# Editing a minibinder against Replication factor A protein 3

The target was Replication factor A protein 3 from Sphaeropleales.

Target sequence: MNVDQPTPRVGFPQLKNYIGKTVIFVGKVETLQGQQVQMSAPDGSRVTIQAGNSTFDTQFAEVTGTVVDPMTIREESHVEFGEKFDLNLYNEFLKLSNGQYAELFYPAGFA

Starting binder sequence: MSKKTKKKIKKVILKLFKLQLEAYLEAGATKKELKKISKQFFNNIKNFDELRDALKEEMEKILKKALKQ

All structures and changes in binding described here were computed by a predictive model, not measured.

## 1. Position 16

Threonine in place of Leu16, in the binder's first helix, gave higher predicted affinity than the starting design. Leucine had rested against the target's Leu89, Tyr90 and Phe93; threonine kept only the aromatic partners. A smaller, partly polar side chain may have fitted better here. This variant became the reference, the design on which further edits were made.

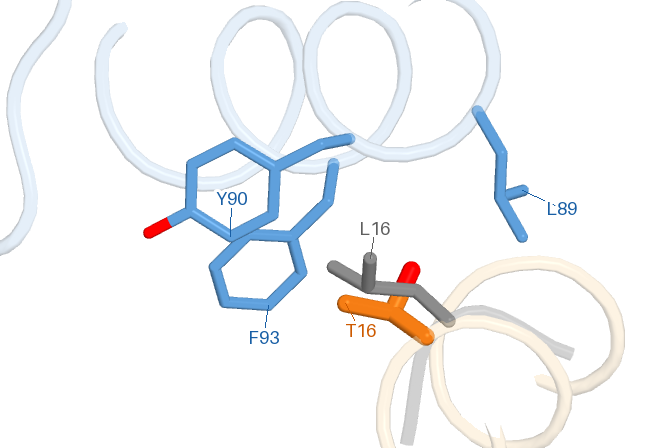
Threonine (orange) in place of Leu16 (gray), with the target's Leu89, Tyr90 and Phe93 in blue. Throughout, dashed lines are the polar contacts of just the one model drawn; some don't hold up in repeat predictions, and the text doesn't count them.

## 2. Position 45

With leucine in place of Ile45, in a binder loop, predicted affinity was about the same. Either isomer only grazed the target's Leu104, so moving the side-chain branch probably mattered little. The reference was kept.

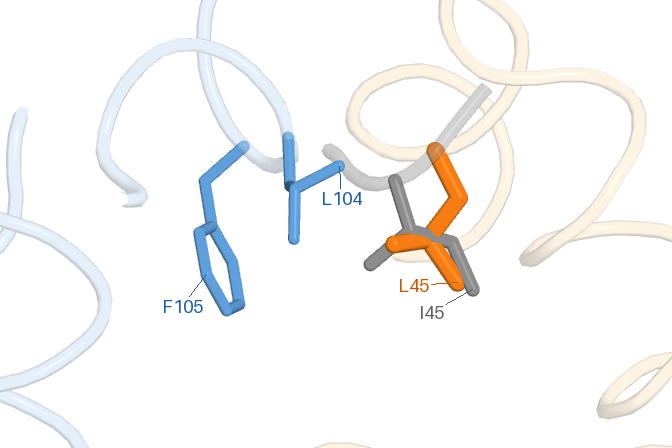
Leucine in place of Ile45, with the target's Leu104 and Phe105.

## 3. Position 27

Predicted affinity was far lower with isoleucine in place of Ala27, in the first helix. Alanine had brushed the target's Val79 and Glu80. Isoleucine added only a faint touch on target Phe81, while binder Tyr24 lost its hydrogen bond to target Arg9. The stiff, branched side chain may have disturbed its neighbors without packing well itself. The edit was dropped.

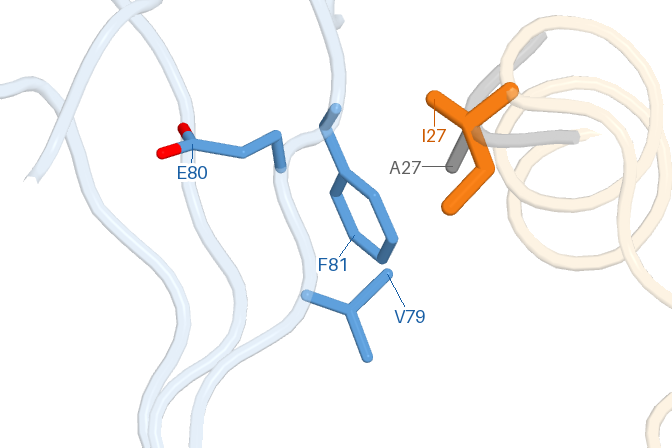
Isoleucine in place of Ala27, with the target's Val79, Glu80 and Phe81.

## 4. Position 23

Tyrosine in place of Ala23, in the first helix, made predicted affinity much lower. Alanine's methyl group had nestled against the target's Phe81 and Phe85, whereas tyrosine could not be placed reliably. Lack of room for a ring was a plausible but uncertain explanation. Alanine stayed.

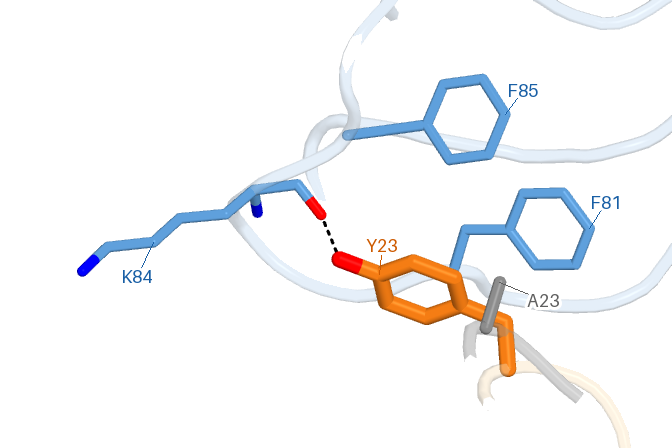
Tyrosine in place of Ala23, with the target's Phe81, Lys84 and Phe85.

## 5. Position 48

A variant with tyrosine in place of Phe48, in a loop, had essentially unchanged predicted affinity. Phenylalanine had leaned on the target's Leu104, while the more polar tyrosine found no lasting partner, suggesting that this contact contributed little. The reference stood.

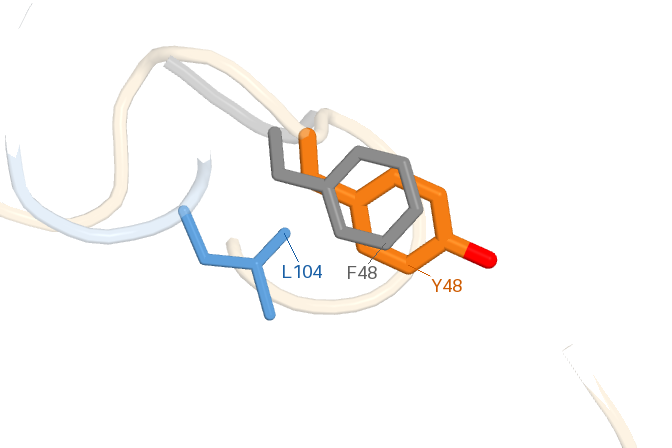
Tyrosine in place of Phe48, with the target's Leu104.

## 6. Position 24

Phenylalanine in place of Tyr24, in the first helix, lowered predicted affinity. The ring still lay against the target's Glu62, Val79 and Phe81, but without the hydroxyl it could not hydrogen-bond to Arg9 or Glu62. This charged patch of the target appeared to need a polar partner as well as packing. Tyrosine was retained.

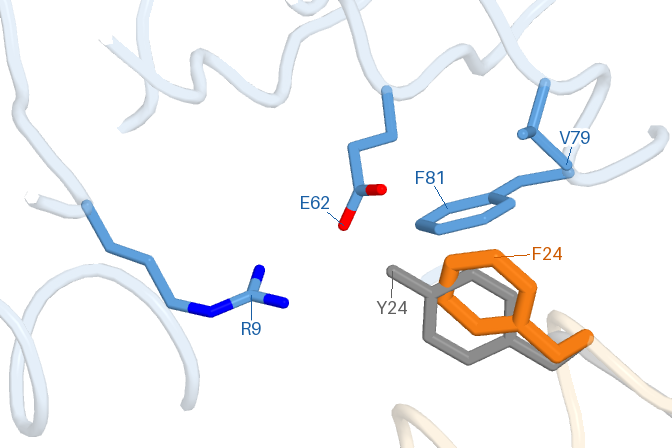
Phenylalanine in place of Tyr24, with the target's Arg9, Glu62, Val79 and Phe81.

## 7. Position 15

Predicted affinity hardly moved with arginine in place of Lys15, in the first helix. Both long, positive side chains lay against the target's Leu89, which offered arginine's charged tip no particular advantage. The edit was not adopted.

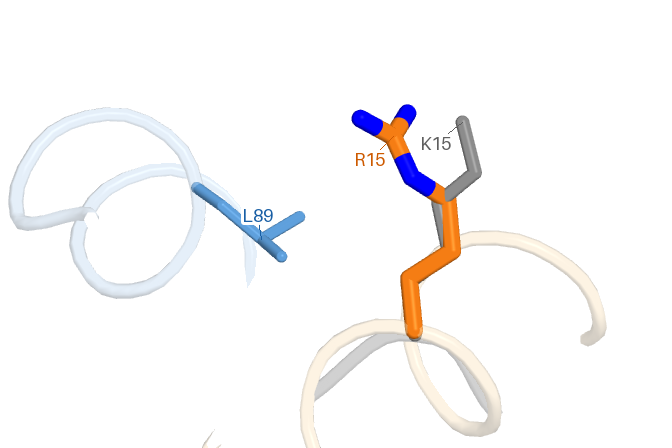
Arginine in place of Lys15, with the target's Leu89.

## 8. Position 51

Tyrosine in place of Leu51, in the third helix, left predicted affinity about level. Leucine's contact with the target's Leu104 disappeared, as did the hydrogen bond from binder Tyr24 to target Arg9. Neither seemed essential, so the loss of that bond alone probably did not explain variants 3 and 6. Leucine remained.

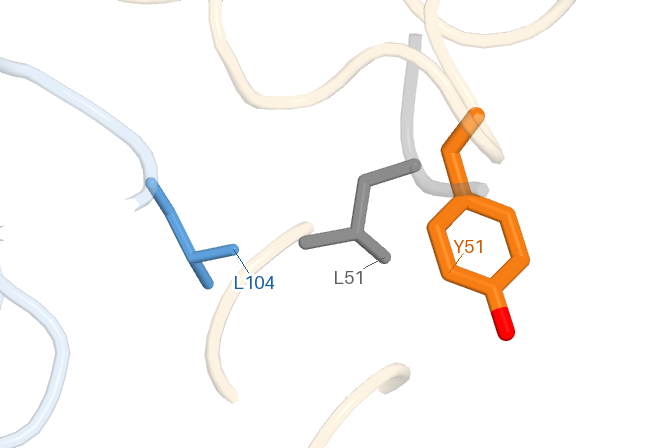
Tyrosine in place of Leu51, with the target's Leu104.

## 9. Position 13

With leucine in place of Ile13, in the first helix, predicted affinity was similar to that of the reference. Leucine kept isoleucine's contact with the target's Phe105 and also reached Phe93, but the extra hydrophobic contact brought no evident benefit. The edit was set aside.

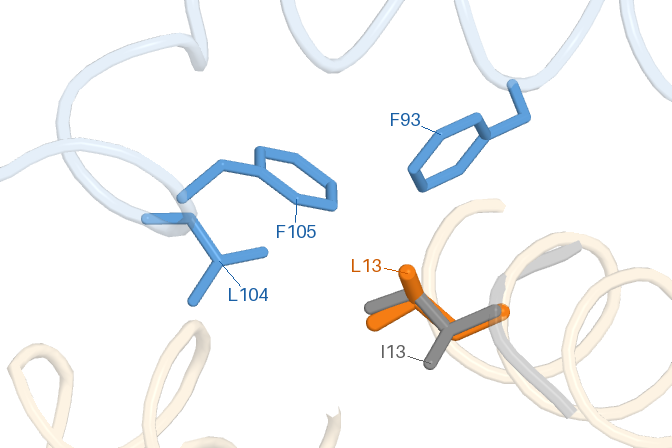
Leucine in place of Ile13, with the target's Phe93, Leu104 and Phe105.

## 10. Position 20

Leucine in place of Gln20, in the first helix, made predicted affinity higher. Glutamine had met only the target's Tyr90; leucine also reached Arg9, Phe81 and Phe85. A nonpolar side chain probably suited this largely aromatic site better than an amide. Elsewhere, binder Phe48 gained contact with target Phe105, and binder Tyr24 lost its hydrogen bond to target Arg9. This variant became the reference.

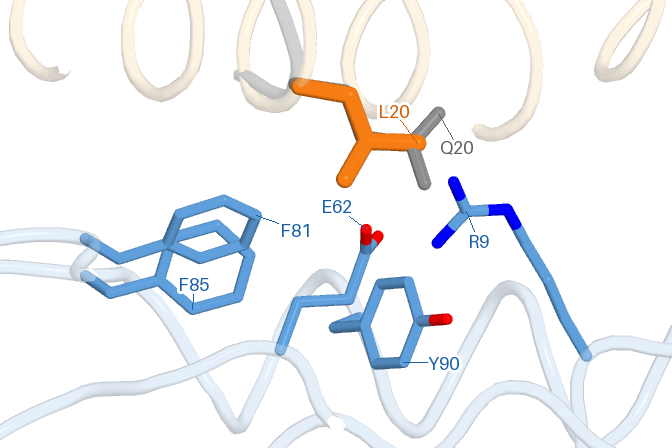
Leucine in place of Gln20, with the target's Arg9, Phe81, Phe85 and Tyr90.

## 11. Position 20

Alanine in place of the new Leu20 gave lower predicted affinity. Alanine held none of leucine's contacts with the target's Arg9, Phe81, Phe85 and Tyr90, and binder Phe48 left target Phe105. Binder Tyr24 regained its bond to target Arg9 without making up the loss, which suggested that filling this site mattered more. Leucine stayed.

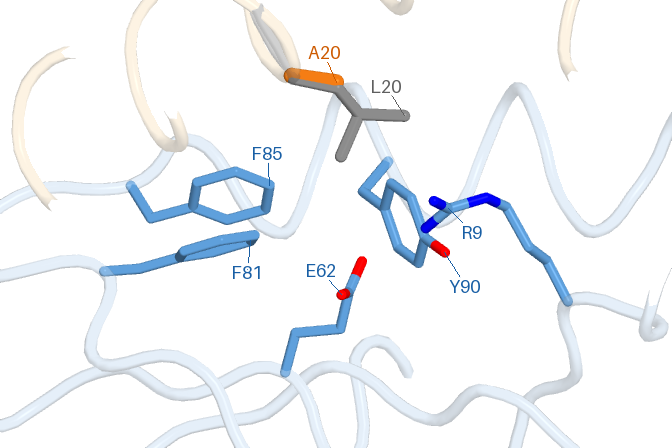
Alanine in place of Leu20, with the target's Arg9, Phe81, Phe85 and Tyr90.

## 12. Positions 5, 13 and 27

This variant combined glutamate in place of Thr5, valine in place of Ile13 and glutamine in place of Ala27, all in the first helix, and its predicted affinity was higher. Glutamate hydrogen-bonded to the target's Tyr101, where threonine had simply packed. Valine settled against target Phe93 and Phe105, whereas isoleucine in the reference had only skimmed Phe93. Glutamine lay against target Glu80, which alanine had scarcely reached.

Binder Tyr24 also recovered its bond to target Arg9, while binder Phe48 lost contact with target Phe105. No single edit could be credited, and all three passed into the new reference.

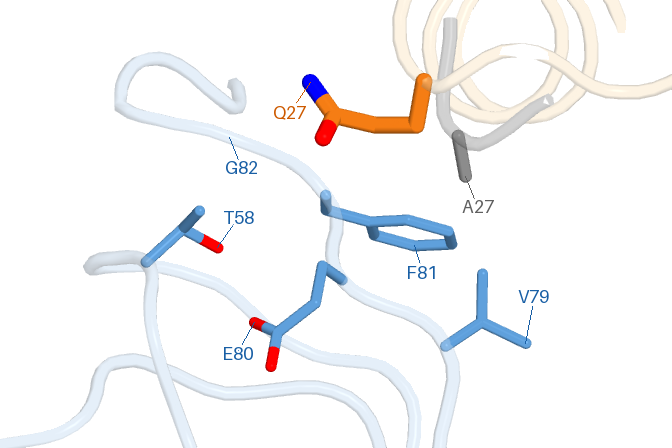
Glutamine in place of Ala27, with the target's Val79, Glu80, Phe81 and Gly82.

## 13. Position 8

Arginine in place of Lys8, in the first helix, made no clear difference to predicted affinity. Lysine had no consistent partner, and arginine only brushed the target's Leu96 and Tyr101, probably too lightly to matter. The reference was kept.

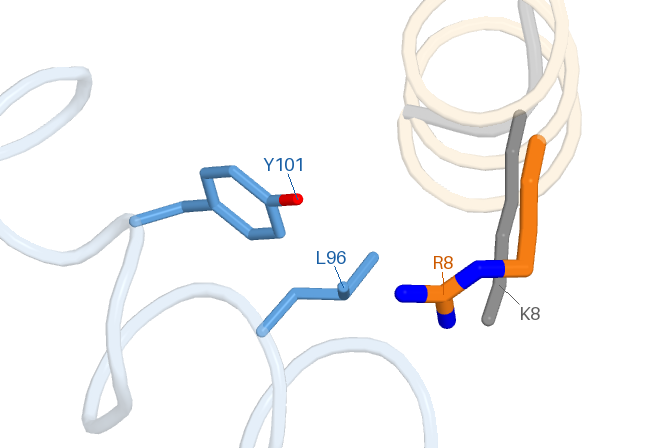
Arginine in place of Lys8, with the target's Leu96 and Tyr101.

## 14. Position 16

With isoleucine in place of Thr16, in the first helix, predicted affinity was lower. Isoleucine kept the target's Tyr90 and Phe93 and added Leu89, but binder Val13 lost its contact with target Phe93. Leucine and isoleucine had now both reached Leu89 and both trailed threonine, suggesting a preference for its smaller size or its polarity. Threonine stayed.

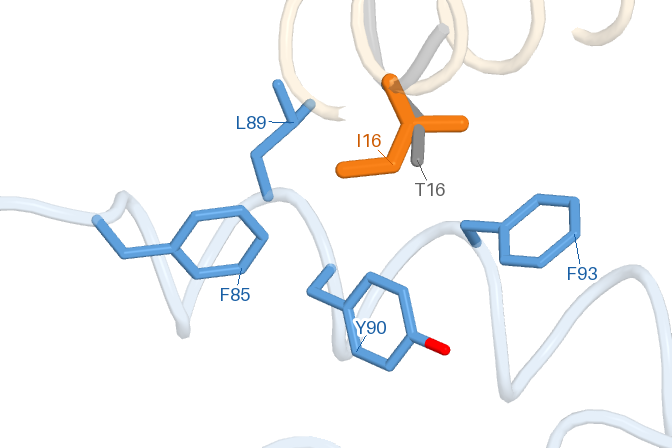
Isoleucine in place of Thr16, with the target's Leu89, Tyr90 and Phe93.

## 15. Position 19

Predicted affinity held roughly steady with glutamate in place of Leu19, in the first helix. Glutamate preserved contact with the target's Phe85 and Asp86, gave up Leu89 and formed a hydrogen bond to the Asp86 backbone. The polar gain may have offset the hydrophobic loss. The edit was not carried forward.

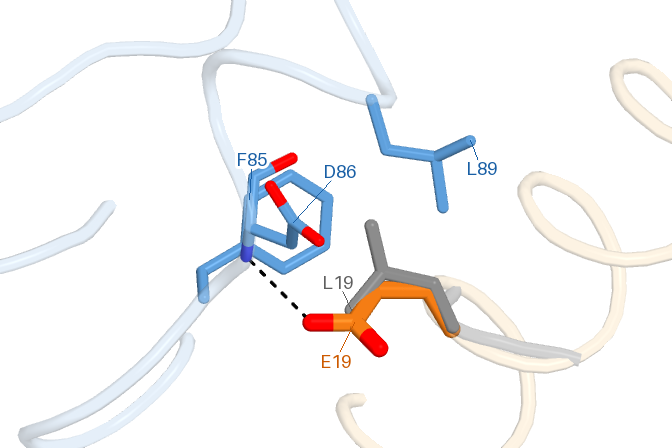
Glutamate in place of Leu19, with the target's Phe85, Asp86 and Leu89.

## 16. Position 15

Arginine in place of Lys15, now made in the updated reference, again left predicted affinity about the same. The target's Leu89 remained the partner of either side chain, and lysine was retained.

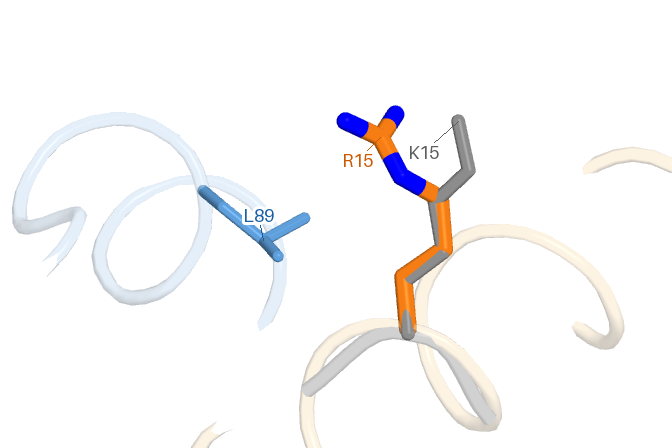
Arginine in place of Lys15, with the target's Leu89.

## 17. Positions 19, 24 and 44

Glutamate in place of Leu19 and arginine in place of Tyr24, in the first helix, together with aspartate in place of Asn44, in a loop, gave lower predicted affinity. Glutamate again traded the target's Leu89 for a bond to the Asp86 backbone. Arginine kept target Val79 and Phe81 but lost tyrosine's interactions with Arg9 and Glu62. Aspartate exchanged packing against target Pro6 for a salt bridge with Arg9.

Binder Gln27 also gained contact with target Gly82, while binder Leu20 lost target Tyr90. Removing tyrosine plausibly contributed, as in variant 6, but the effects could not be separated here. None of the edits was kept.

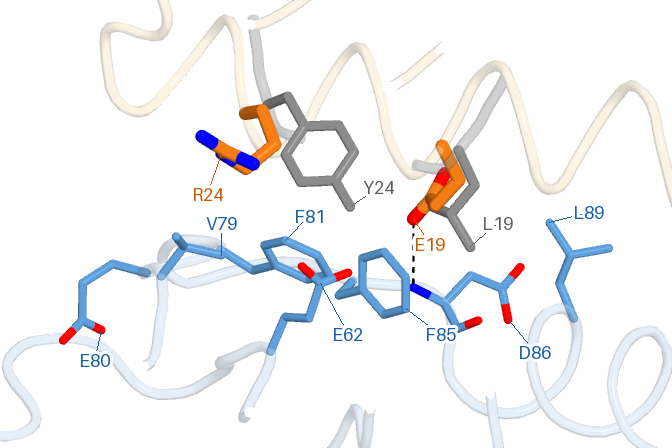
Arginine in place of Tyr24 and glutamate in place of Leu19, with the target's Glu62, Val79, Phe81, Phe85 and Asp86.

## 18. Positions 12, 16 and 46

With isoleucine in place of both Val12 and Thr16, in the first helix, and tyrosine in place of Lys46, in a loop, predicted affinity was far lower. Binder Ile12 kept the target's Phe93 and Leu96 but lost Glu92, and binder Ile16 again added target Leu89. Where lysine had grazed target Leu104, tyrosine made a backbone-to-backbone hydrogen bond with it and lay against Phe105, Tyr106 and Pro107.

These contacts did not explain so large a drop. The edit at position 16 had been unfavorable alone, but the share of the others was unknown. The variant was discarded.

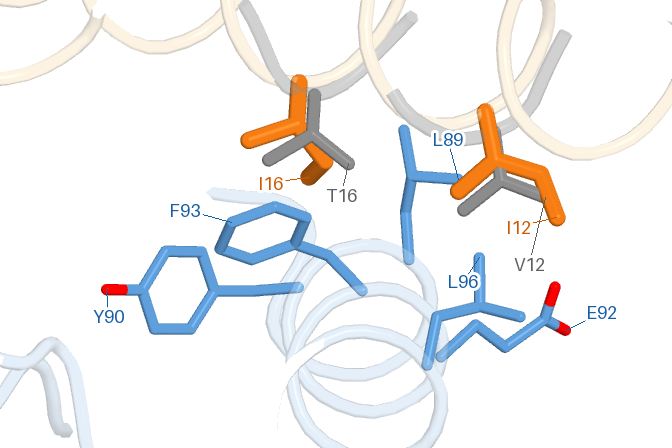
Isoleucine in place of Val12 and Thr16, with the target's Leu89, Tyr90, Glu92, Phe93 and Leu96.

## 19. Position 44

On its own, aspartate in place of the loop residue Asn44 lowered predicted affinity. Asparagine had rested on the target's Pro6; aspartate only skimmed Pro6, Arg9, Phe105 and Tyr106, with no salt bridge this time. Binder Leu20 lost target Tyr90, as in variant 17, and binder Tyr24 lost its bond to target Arg9. The added charge may have unsettled the region around that arginine. Asparagine stayed.

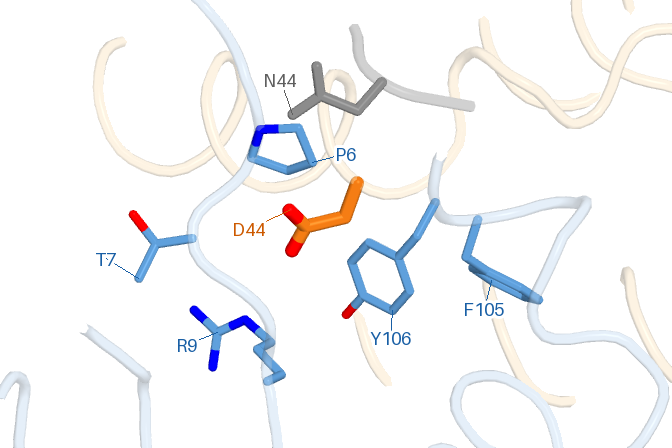
Aspartate in place of Asn44, with the target's Pro6, Arg9, Phe105 and Tyr106.

## The final design and what the predictions favor

The best design was variant 12, with a confidently modelled interface and far higher predicted affinity than the start. It carried glutamate in place of Thr5, valine in place of Ile13, threonine in place of Leu16, leucine in place of Gln20 and glutamine in place of Ala27.

Final binder sequence: MSKKEKKKIKKVVLKTFKLLLEAYLEQGATKKELKKISKQFFNNIKNFDELRDALKEEMEKILKKALKQ

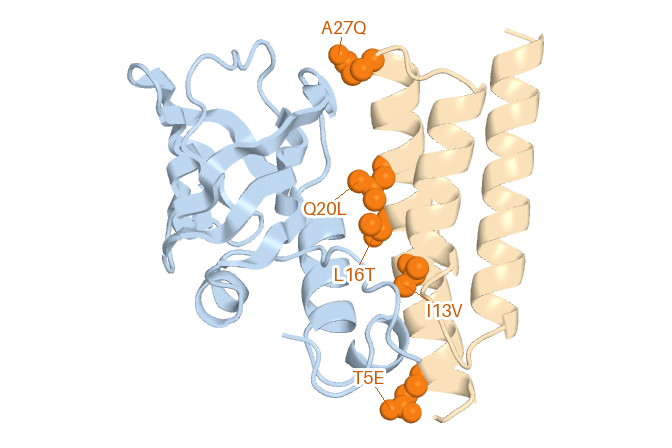
The final complex, with the target in pale blue, the binder in pale orange and side chains that differ from the start as orange spheres.

The predictions favored a binder whose first helix lay along the target's aromatic surface of Phe81, Phe85, Tyr90 and Phe93. The clearest preferences on that helix were a compact threonine at 16, a space-filling hydrophobic leucine at 20, a small alanine at 23, and a tyrosine at 24 whose hydroxyl could reach target Glu62 and Arg9. Binder Glu5, Val13 and Gln27 were favored as a group, while positions 8, 15, 19, 45, 48 and 51 tolerated the replacements tried.

The predictions argued against leucine or isoleucine at binder position 16, trimming 20 to alanine, a large ring at 23, removing the hydroxyl at 24, isoleucine at 27 and aspartate at 44. Matching each site's size and polarity appeared to matter more than simply touching more of the target.